# Fitting an antibody to a Mesorhizobium DUF2285 protein

The starting design was an antibody Fv set against a largely helical face of a DUF2285 domain-containing protein from an unclassified Mesorhizobium. None of these antibodies was made or assayed, so both the structures and the binding effects are predictions.

Target: MEEEAWIDNETPELAEVTPYDVAHFQTYAVLLMSEAMGLDWRKVARAILNIDAERQPERARRAWTSHLARARWLATSGCGQLQSDRLQ

Starting design: VH: QVQLVQSGAEVKKPGASVKVSCKASGYTFKYSLYHWVRQAPGQGLEWMGYILTKGGLTNYHQNFKDRVTMTRDTSISTAYMELSRLRSDDTAVYYCARMSLNLLVPFKFDPWGQGTTVTVSS VL: DIVMSQSPSSLSASVGDRVTITCKSSQSLLYSGLGANLLAWYQQKPGKSPKLLIYWASRRASGVPDRFSGSGSGTDFTLTISSLQPEDFATYYCQQSFNPTTFGQGTKLEIK

Computed backbone of the complex, before any changes:
Amino acid sequence: MEEEAWIDNETPELAEVTPYDVAHFQTYAVLLMSEAMGLDWRKVARAILNIDAERQPERARRAWTSHLARARWLATSGCGQLQSDRLQ
Amino acid sequence: QVQLVQSGAEVKKPGASVKVSCKASGYTFKYSLYHWVRQAPGQGLEWMGYILTKGGLTNYHQNFKDRVTMTRDTSISTAYMELSRLRSDDTAVYYCARMSLNLLVPFKFDPWGQGTTVTVSS
Amino acid sequence: DIVMSQSPSSLSASVGDRVTITCKSSQSLLYSGLGANLLAWYQQKPGKSPKLLIYWASRRASGVPDRFSGSGSGTDFTLTISSLQPEDFATYYCQQSFNPTTFGQGTKLEIK
Repeated sequence: MEEEAWIDNETPELAEVTPYDVAHFQTYAVLLMSEAMGLDWRKVARAILNIDAERQPERARRAWTSHLARARWLATSGCGQLQSDRLQ
Repeated sequence: QVQLVQSGAEVKKPGASVKVSCKASGYTFKYSLYHWVRQAPGQGLEWMGYILTKGGLTNYHQNFKDRVTMTRDTSISTAYMELSRLRSDDTAVYYCARMSLNLLVPFKFDPWGQGTTVTVSS
Repeated sequence: DIVMSQSPSSLSASVGDRVTITCKSSQSLLYSGLGANLLAWYQQKPGKSPKLLIYWASRRASGVPDRFSGSGSGTDFTLTISSLQPEDFATYYCQQSFNPTTFGQGTKLEIK
């Protein structure tokens, strides 16, 4: 595991791109790709969100659901706020 | 910017194994899906599976799941595909390809490695 | 597996011609998470790896000439080359990005 930025149990639900969002752009991209590619969300939560869904099932579900929803917003409605940032 | 450089051509006998490497240069290895696609001589492209480098999660096409292992070594930015119990119809060029990490343009395979020719013959 | 059917399997055309290649999928390629069709087009020249031309059915990849365009949605997709150039001699593949990922059979374009 590489060094990771801290993962909240739920993403911010703000209409603006936040510093948390910027720190997690790659995380969001992987979540979106993993949903479309049919990866097991529990395994993704462990690998990407650093949450063990067997030990903390409700925390994992909340984190998965909120971060995935945020990723969809960032990829669609939020992209205008990313004009000066370079996503990797 | 990002390049994928694969290991060199291999000649194998039936029943052997082959392990192909795919080294990424640049700063994007950590959070990627690396896909493996092969192409038999004169044929189309056949998807084999992928590995998510974060966590090492894999998904294999059912035709290969009993013979393929995909791994990675993040310390040297390298993905691997190993195919065992080789048959003559495994003769192909094997490609690695990165699925983009760019949240604004996800789901594209870019770049591709240069390909590794694997020849399986008696 | 989602089956991707390309047509034609091959075609010949002259420099300057408008060329159209079609791709049909056995299931809709619309990804509801983004409202985008996960359909890509690749160009492959002999002895080379595939090169991405179009993603999301209609978005041109960086560095790809304006003469290449993609259209379609759901199950029916088209790659168009508006004014064929000598360097466009290649085989073209469509590809869907769901799991398992599948490719069309290819369309070989010959330039006369």

Antibody residues carry H: or L: for the heavy or light chain, and target residues have no prefix. Numbering runs sequentially along each chain rather than by an antibody scheme.

In the starting model, CDR-H3 lay along the target helix bearing Ala29, Met33, Ala36 and Met37, and reached across to Ala75 and Cys79. CDR-H2 covered a neighboring helix around Ala47 and Ile48, while CDR-L1 met Leu32, Glu35 and Ala36. Each mutation was made on the template, meaning the best design so far.

## 1. L:Leu38 to Phe

With L:Leu38 mutated to Phe, the design was predicted to bind more weakly. The CDR-L1 leucine had only grazed Ala36, and the ring packed against it. However, H:Lys54 lost its packing on Glu4 and its hydrogen bond to the Ala47 backbone, so the added bulk may have shifted the fit. The template kept leucine.

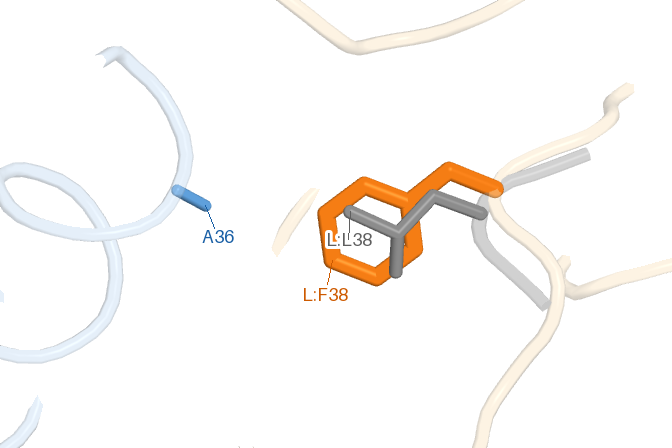
L:Leu38 to Phe beside Ala36, with the old side chain gray, the new one orange and the target blue. The close-ups each come from a single predicted structure, whose polar contacts are dashed; some don't hold up in repeat predictions, and the text doesn't count them.

## 2. H:Asn59 to Ile

Changing H:Asn59 to Ile left predicted binding about the same. This CDR-H2 position went from brushing Met37 to resting on Leu39, but nearby H:Lys54 and H:Leu57 let go of Ala47, perhaps offsetting the gain. Like every mutation that made no difference, it was not carried forward.

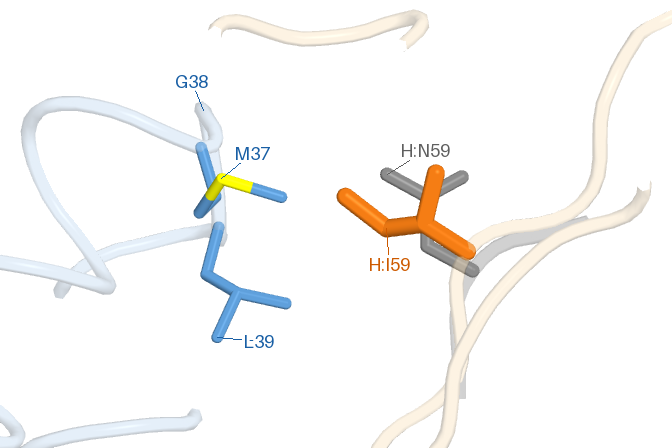
H:Asn59 to Ile, with Met37, Gly38 and Leu39.

## 3. H:Tyr31 to Asn

The H:Tyr31 to Asn design was predicted to bind about as tightly as the template. The CDR-H1 tyrosine had hydrogen-bonded to Glu4 and lain against Glu4, Gln26 and Val30, whereas asparagine only skimmed Gln26. The ring's contacts apparently contributed little.

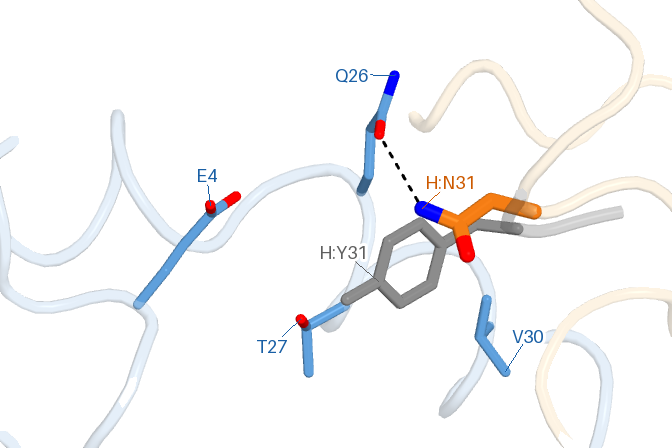
H:Tyr31 to Asn, with Glu4, Gln26, Thr27 and Val30.

## 4. H:Met99 to Tyr

Mutating H:Met99 to Tyr made no real difference to predicted binding. Both side chains reached from CDR-H3 to Met33 and Met37, suggesting that a flexible chain and an aromatic ring covered this nonpolar patch about equally well.

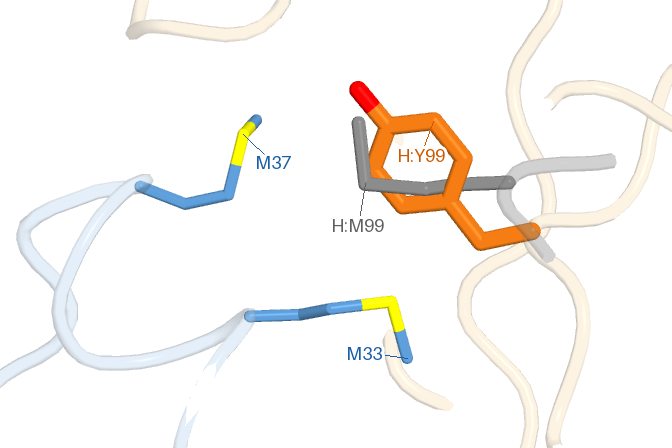
H:Met99 to Tyr beside Met33 and Met37.

## 5. H:Gly55 to His

After H:Gly55 was changed to His, the antibody was predicted to bind more weakly. Glycine had scarcely met Ala47, while histidine hydrogen-bonded to its backbone and packed against Ala47 and Ile48. Elsewhere in CDR-H2, though, H:Tyr50 lost its bond to the Met37 backbone and H:Leu52 left Ile48. Making room for a side chain may have unsettled the loop, and glycine stayed.

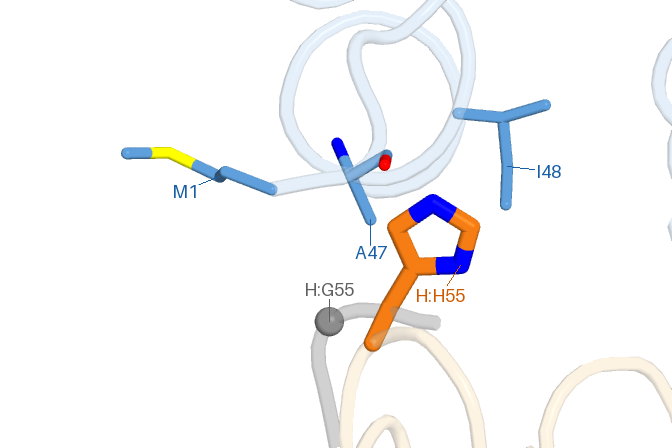
H:Gly55 to His, with Met1, Ala47 and Ile48.

## 6. L:Phe98 to Asn

Predicted binding held steady when L:Phe98 was mutated to Asn. The CDR-L3 ring had made only glancing contact with Ala36 and Met37, so a smaller polar residue, still grazing Ala36, probably gave up little.

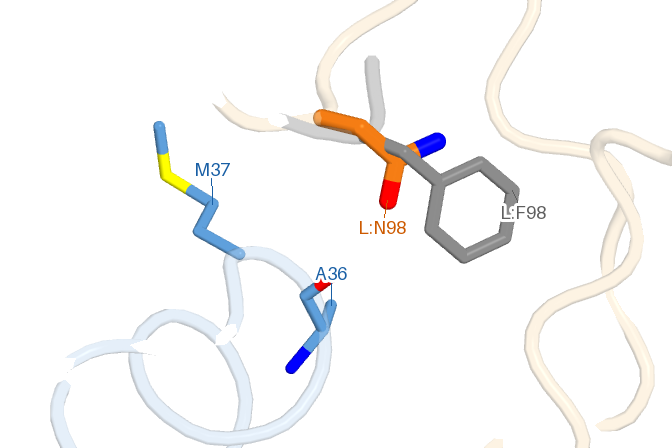
L:Phe98 to Asn near Ala36 and Met37.

## 7. H:Ser100 to Pro

With H:Ser100 mutated to Pro, the design was predicted to bind more tightly and became the template. Neither residue did more than brush Met33, but neighboring H:Leu101 settled onto Val30 and Met33, and H:His35 onto Met37. Proline restricts the backbone and may have favored a useful CDR-H3 shape. The H:Leu101 contacts alone could not explain the gain, since they also appeared in designs 1 and 5.

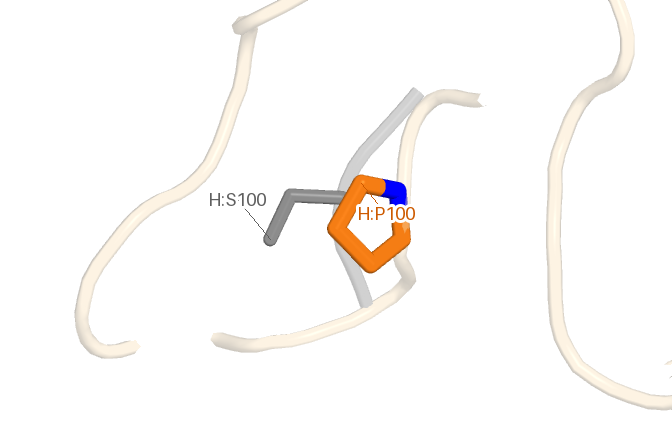
H:Ser100 to Pro, with no target residue close enough to draw.

## 8. H:Tyr50 to Trp

The mutation of H:Tyr50 to Trp left predicted affinity level with the new template. The larger ring added Met33 to its packing on Met37 and Leu39, but gave up the hydrogen bond to the Met37 backbone. H:His35 also slipped off Met37, so gains and losses may have balanced.

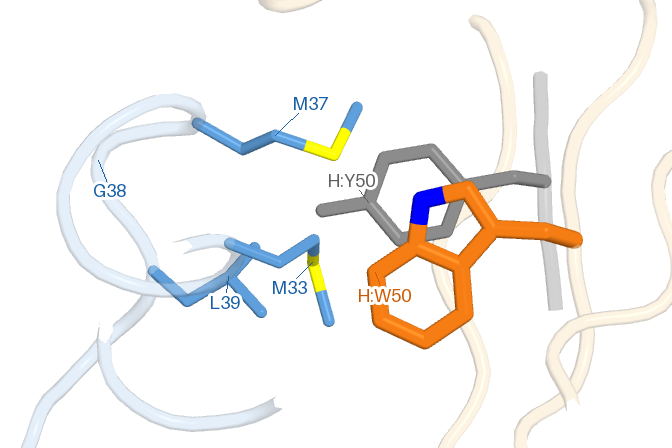
H:Tyr50 to Trp, with Met33, Met37, Gly38 and Leu39.

## 9. L:Tyr31 to Phe

Changing L:Tyr31 to Phe had little effect on predicted binding. Removing the hydroxyl cost this CDR-L1 residue its hydrogen bonds to Glu35 and the Leu32 backbone, while the ring stayed against Leu32 and Ala36. Those bonds therefore seemed dispensable.

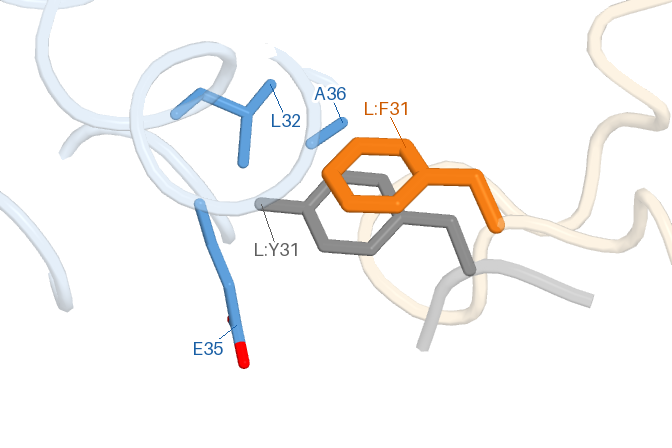
L:Tyr31 to Phe beside Leu32, Glu35 and Ala36.

## 10. H:Arg98 to Tyr

The H:Arg98 to Tyr design was predicted to bind more tightly and took over as the template. Neither side chain, at the base of CDR-H3, made lasting contact with the target. Elsewhere, H:Phe109 gained Met37 and H:Tyr31 gained Val30, while H:Leu52 lost Ile48. Tyrosine may have supported the loop differently, but the contacts did not establish a cause.

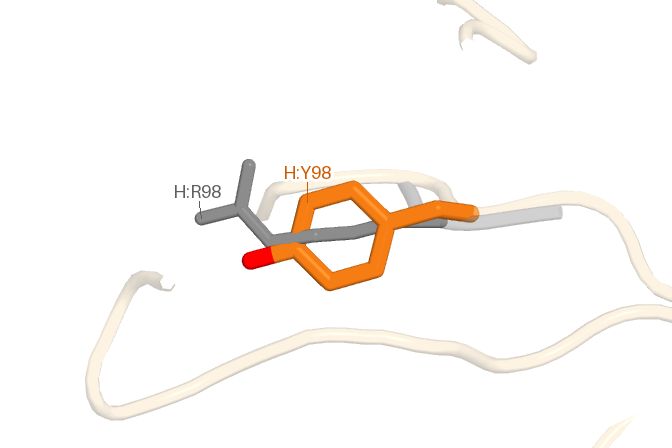
H:Arg98 to Tyr, with no target residue near enough to show.

## 11. L:Gly33 to Gln

Mutating L:Gly33 to Gln gave a design predicted to bind much like the template. Glycine had lightly touched Leu32, Arg72, Ala75 and Thr76, and glutamine formed hydrogen bonds to Glu35 and Arg72. Such bonds replace ones made with water, which may explain the lack of benefit.

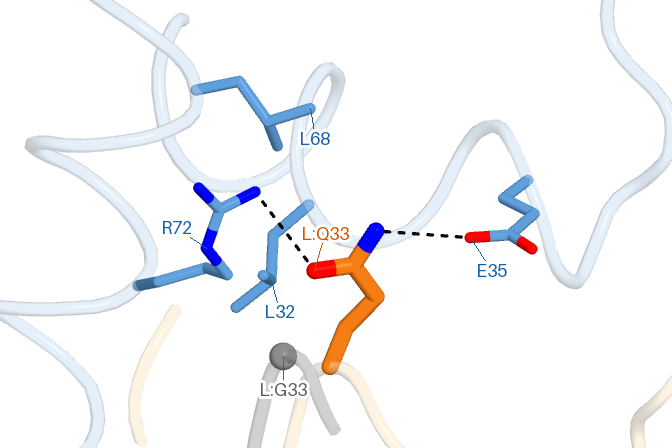
L:Gly33 to Gln, with Leu32, Glu35, Leu68 and Arg72.

## 12. L:Ser32 to Gly

No appreciable change in binding was predicted for L:Ser32 to Gly. Serine had only just reached Arg72, glycine had no stable target contact, and the rest of the interface stayed as it was.

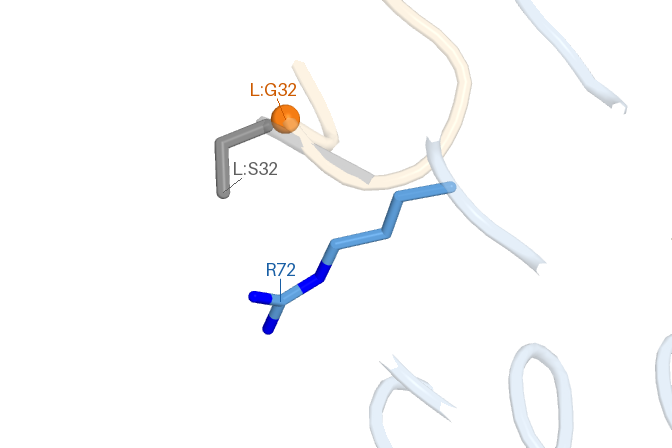
L:Ser32 to Gly near Arg72.

## 13. L:Ser97 to Leu

When L:Ser97 was changed to Leu, predicted binding stayed about the same. Although larger and more hydrophobic, leucine merely skirted Ala36 and Met37, as serine had. L:Asn99 gained a backbone hydrogen bond with Ala36, while H:Phe109 came off Met37.

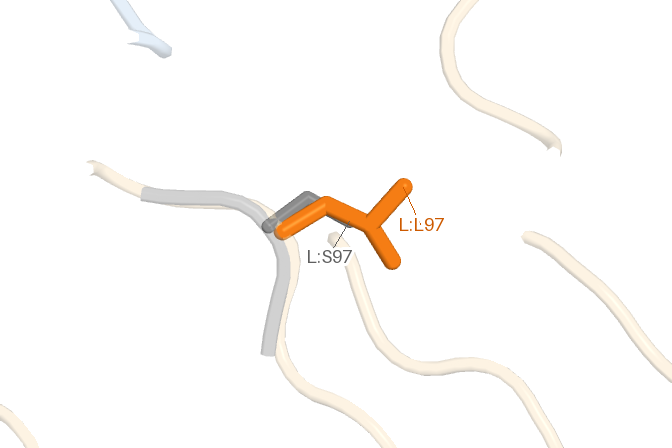
L:Ser97 to Leu, with no target residue within drawing range.

## 14. H:Pro106 to Leu

Mutating H:Pro106 to Leu gave a design predicted to bind more tightly, and it became the template. Proline had made no sustained target contact, whereas leucine extended from CDR-H3 onto Ala29 and Leu32. Covering this nonpolar stretch of helix was a plausible source of the gain. H:Leu104 also picked up Gln83 and L:Asn99 bonded to the Ala36 backbone, though H:Leu103 left Leu74.

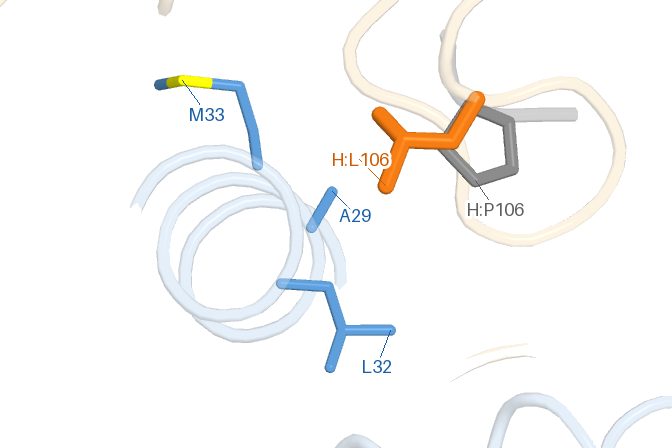
H:Pro106 to Leu, with Ala29, Leu32 and Met33.

## 15. L:Tyr31 to Val

With L:Tyr31 changed to Val, the antibody was predicted to bind far more weakly. Tyrosine had lain across Leu32, Glu35 and Ala36 and hydrogen-bonded there, but the short, branched valine kept none of these contacts. Since phenylalanine had been tolerated in design 9, the ring's reach and packing probably mattered much more than the hydroxyl. The template retained tyrosine.

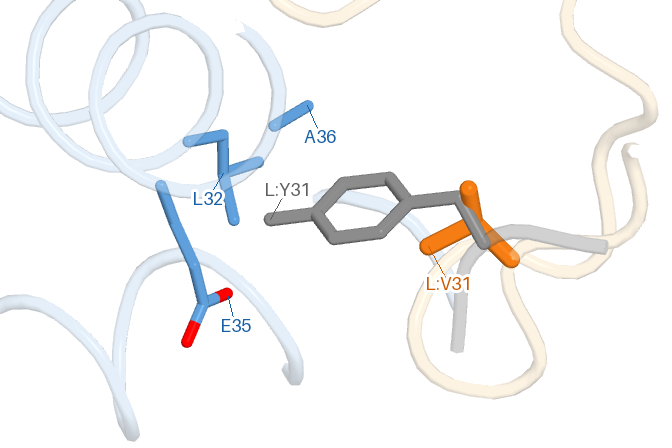
L:Tyr31 to Val, with Leu32, Glu35 and Ala36.

## 16. L:Asn99 to Tyr

The L:Asn99 to Tyr design roughly matched the template in predicted binding. Tyrosine lost contact with Gly38 but kept the packing on Met37 and the hydrogen bond with Ala36. That bond joined backbone to backbone, which may be why the side chain could vary.

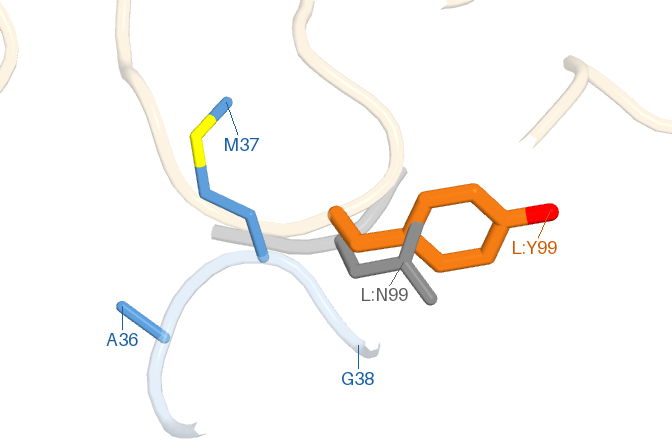
L:Asn99 to Tyr beside Ala36, Met37 and Gly38.

## 17. H:Leu57 to Gln

Predicted affinity hardly moved on changing H:Leu57 to Gln. Leucine had rested against Leu39, Lys43, Val44 and Ala47, and glutamine retained only Ala47. Either this patch contributed little, or new packing elsewhere, including H:Trp47 on Met37 and H:Leu106 on Met33, compensated.

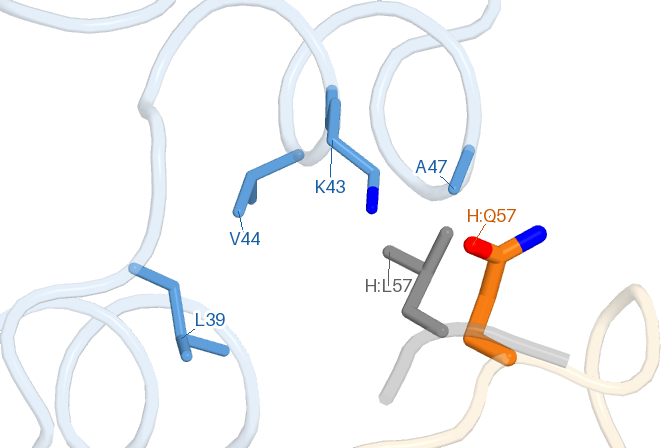
H:Leu57 to Gln, with Leu39, Lys43, Val44 and Ala47.

## 18. H:Tyr31 to Asn

Made on the current template, H:Tyr31 to Asn was again predicted to leave binding about the same. Here tyrosine had packed against Gln26 and Ile48. Asparagine lost Ile48 but stayed on Gln26 and hydrogen-bonded to it, apparently an even exchange.

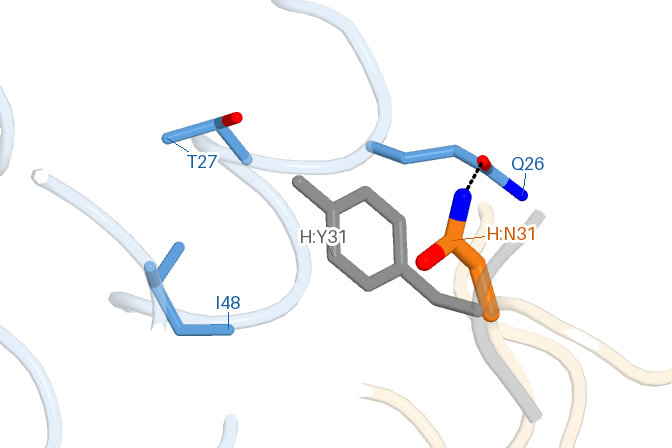
H:Tyr31 to Asn, with Gln26, Thr27 and Ile48.

## What this target wants from a binder

Design 14 was the best overall, combining H:Ser100 to Pro, H:Arg98 to Tyr and H:Pro106 to Leu, all in CDR-H3. It was predicted to bind far more tightly than the start, and its interface was modelled with confidence.

Final design: VH: QVQLVQSGAEVKKPGASVKVSCKASGYTFKYSLYHWVRQAPGQGLEWMGYILTKGGLTNYHQNFKDRVTMTRDTSISTAYMELSRLRSDDTAVYYCAYMPLNLLVLFKFDPWGQGTTVTVSS VL: DIVMSQSPSSLSASVGDRVTITCKSSQSLLYSGLGANLLAWYQQKPGKSPKLLIYWASRRASGVPDRFSGSGSGTDFTLTISSLQPEDFATYYCQQSFNPTTFGQGTKLEIK

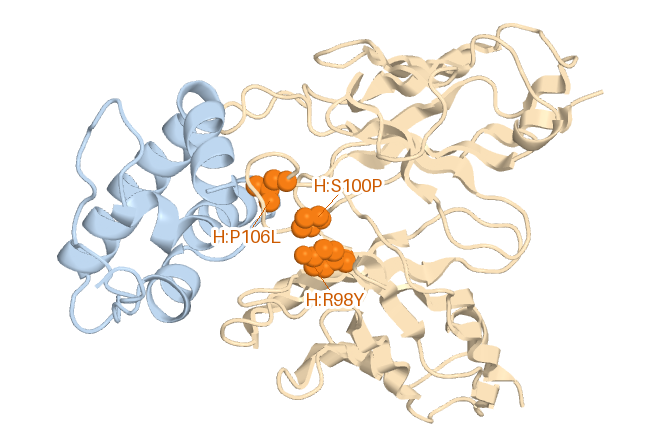
The final complex, with the target pale blue, the antibody pale orange and the mutated side chains as orange spheres.

The predictions favored hydrophobic and aromatic cover along the target helix from Phe25 to Met37. H:Leu101, H:Leu103 and H:Leu106 covered the stretch up to Leu32, while H:Tyr50, H:Met99, H:Phe107 and H:Phe109 gathered around Met33 and Met37. The clearest preferences at the interface were an aromatic ring at L:31, lying on Leu32 and Ala36, and leucine over proline at H:106. Behind those contacts, tyrosine at H:98 and proline at H:100 were favored, possibly for their effect on loop shape.

Other positions allowed some choice, with Tyr or Trp at H:50, Met or Tyr at H:99, and polar replacements at H:31, H:57 and L:98. Extra side-chain hydrogen bonds brought no evident advantage. The predictions argued against adding bulk with histidine at H:55 or phenylalanine at L:38, despite the new contacts each made, and most strongly against trading the ring at L:31 for a short side chain such as valine.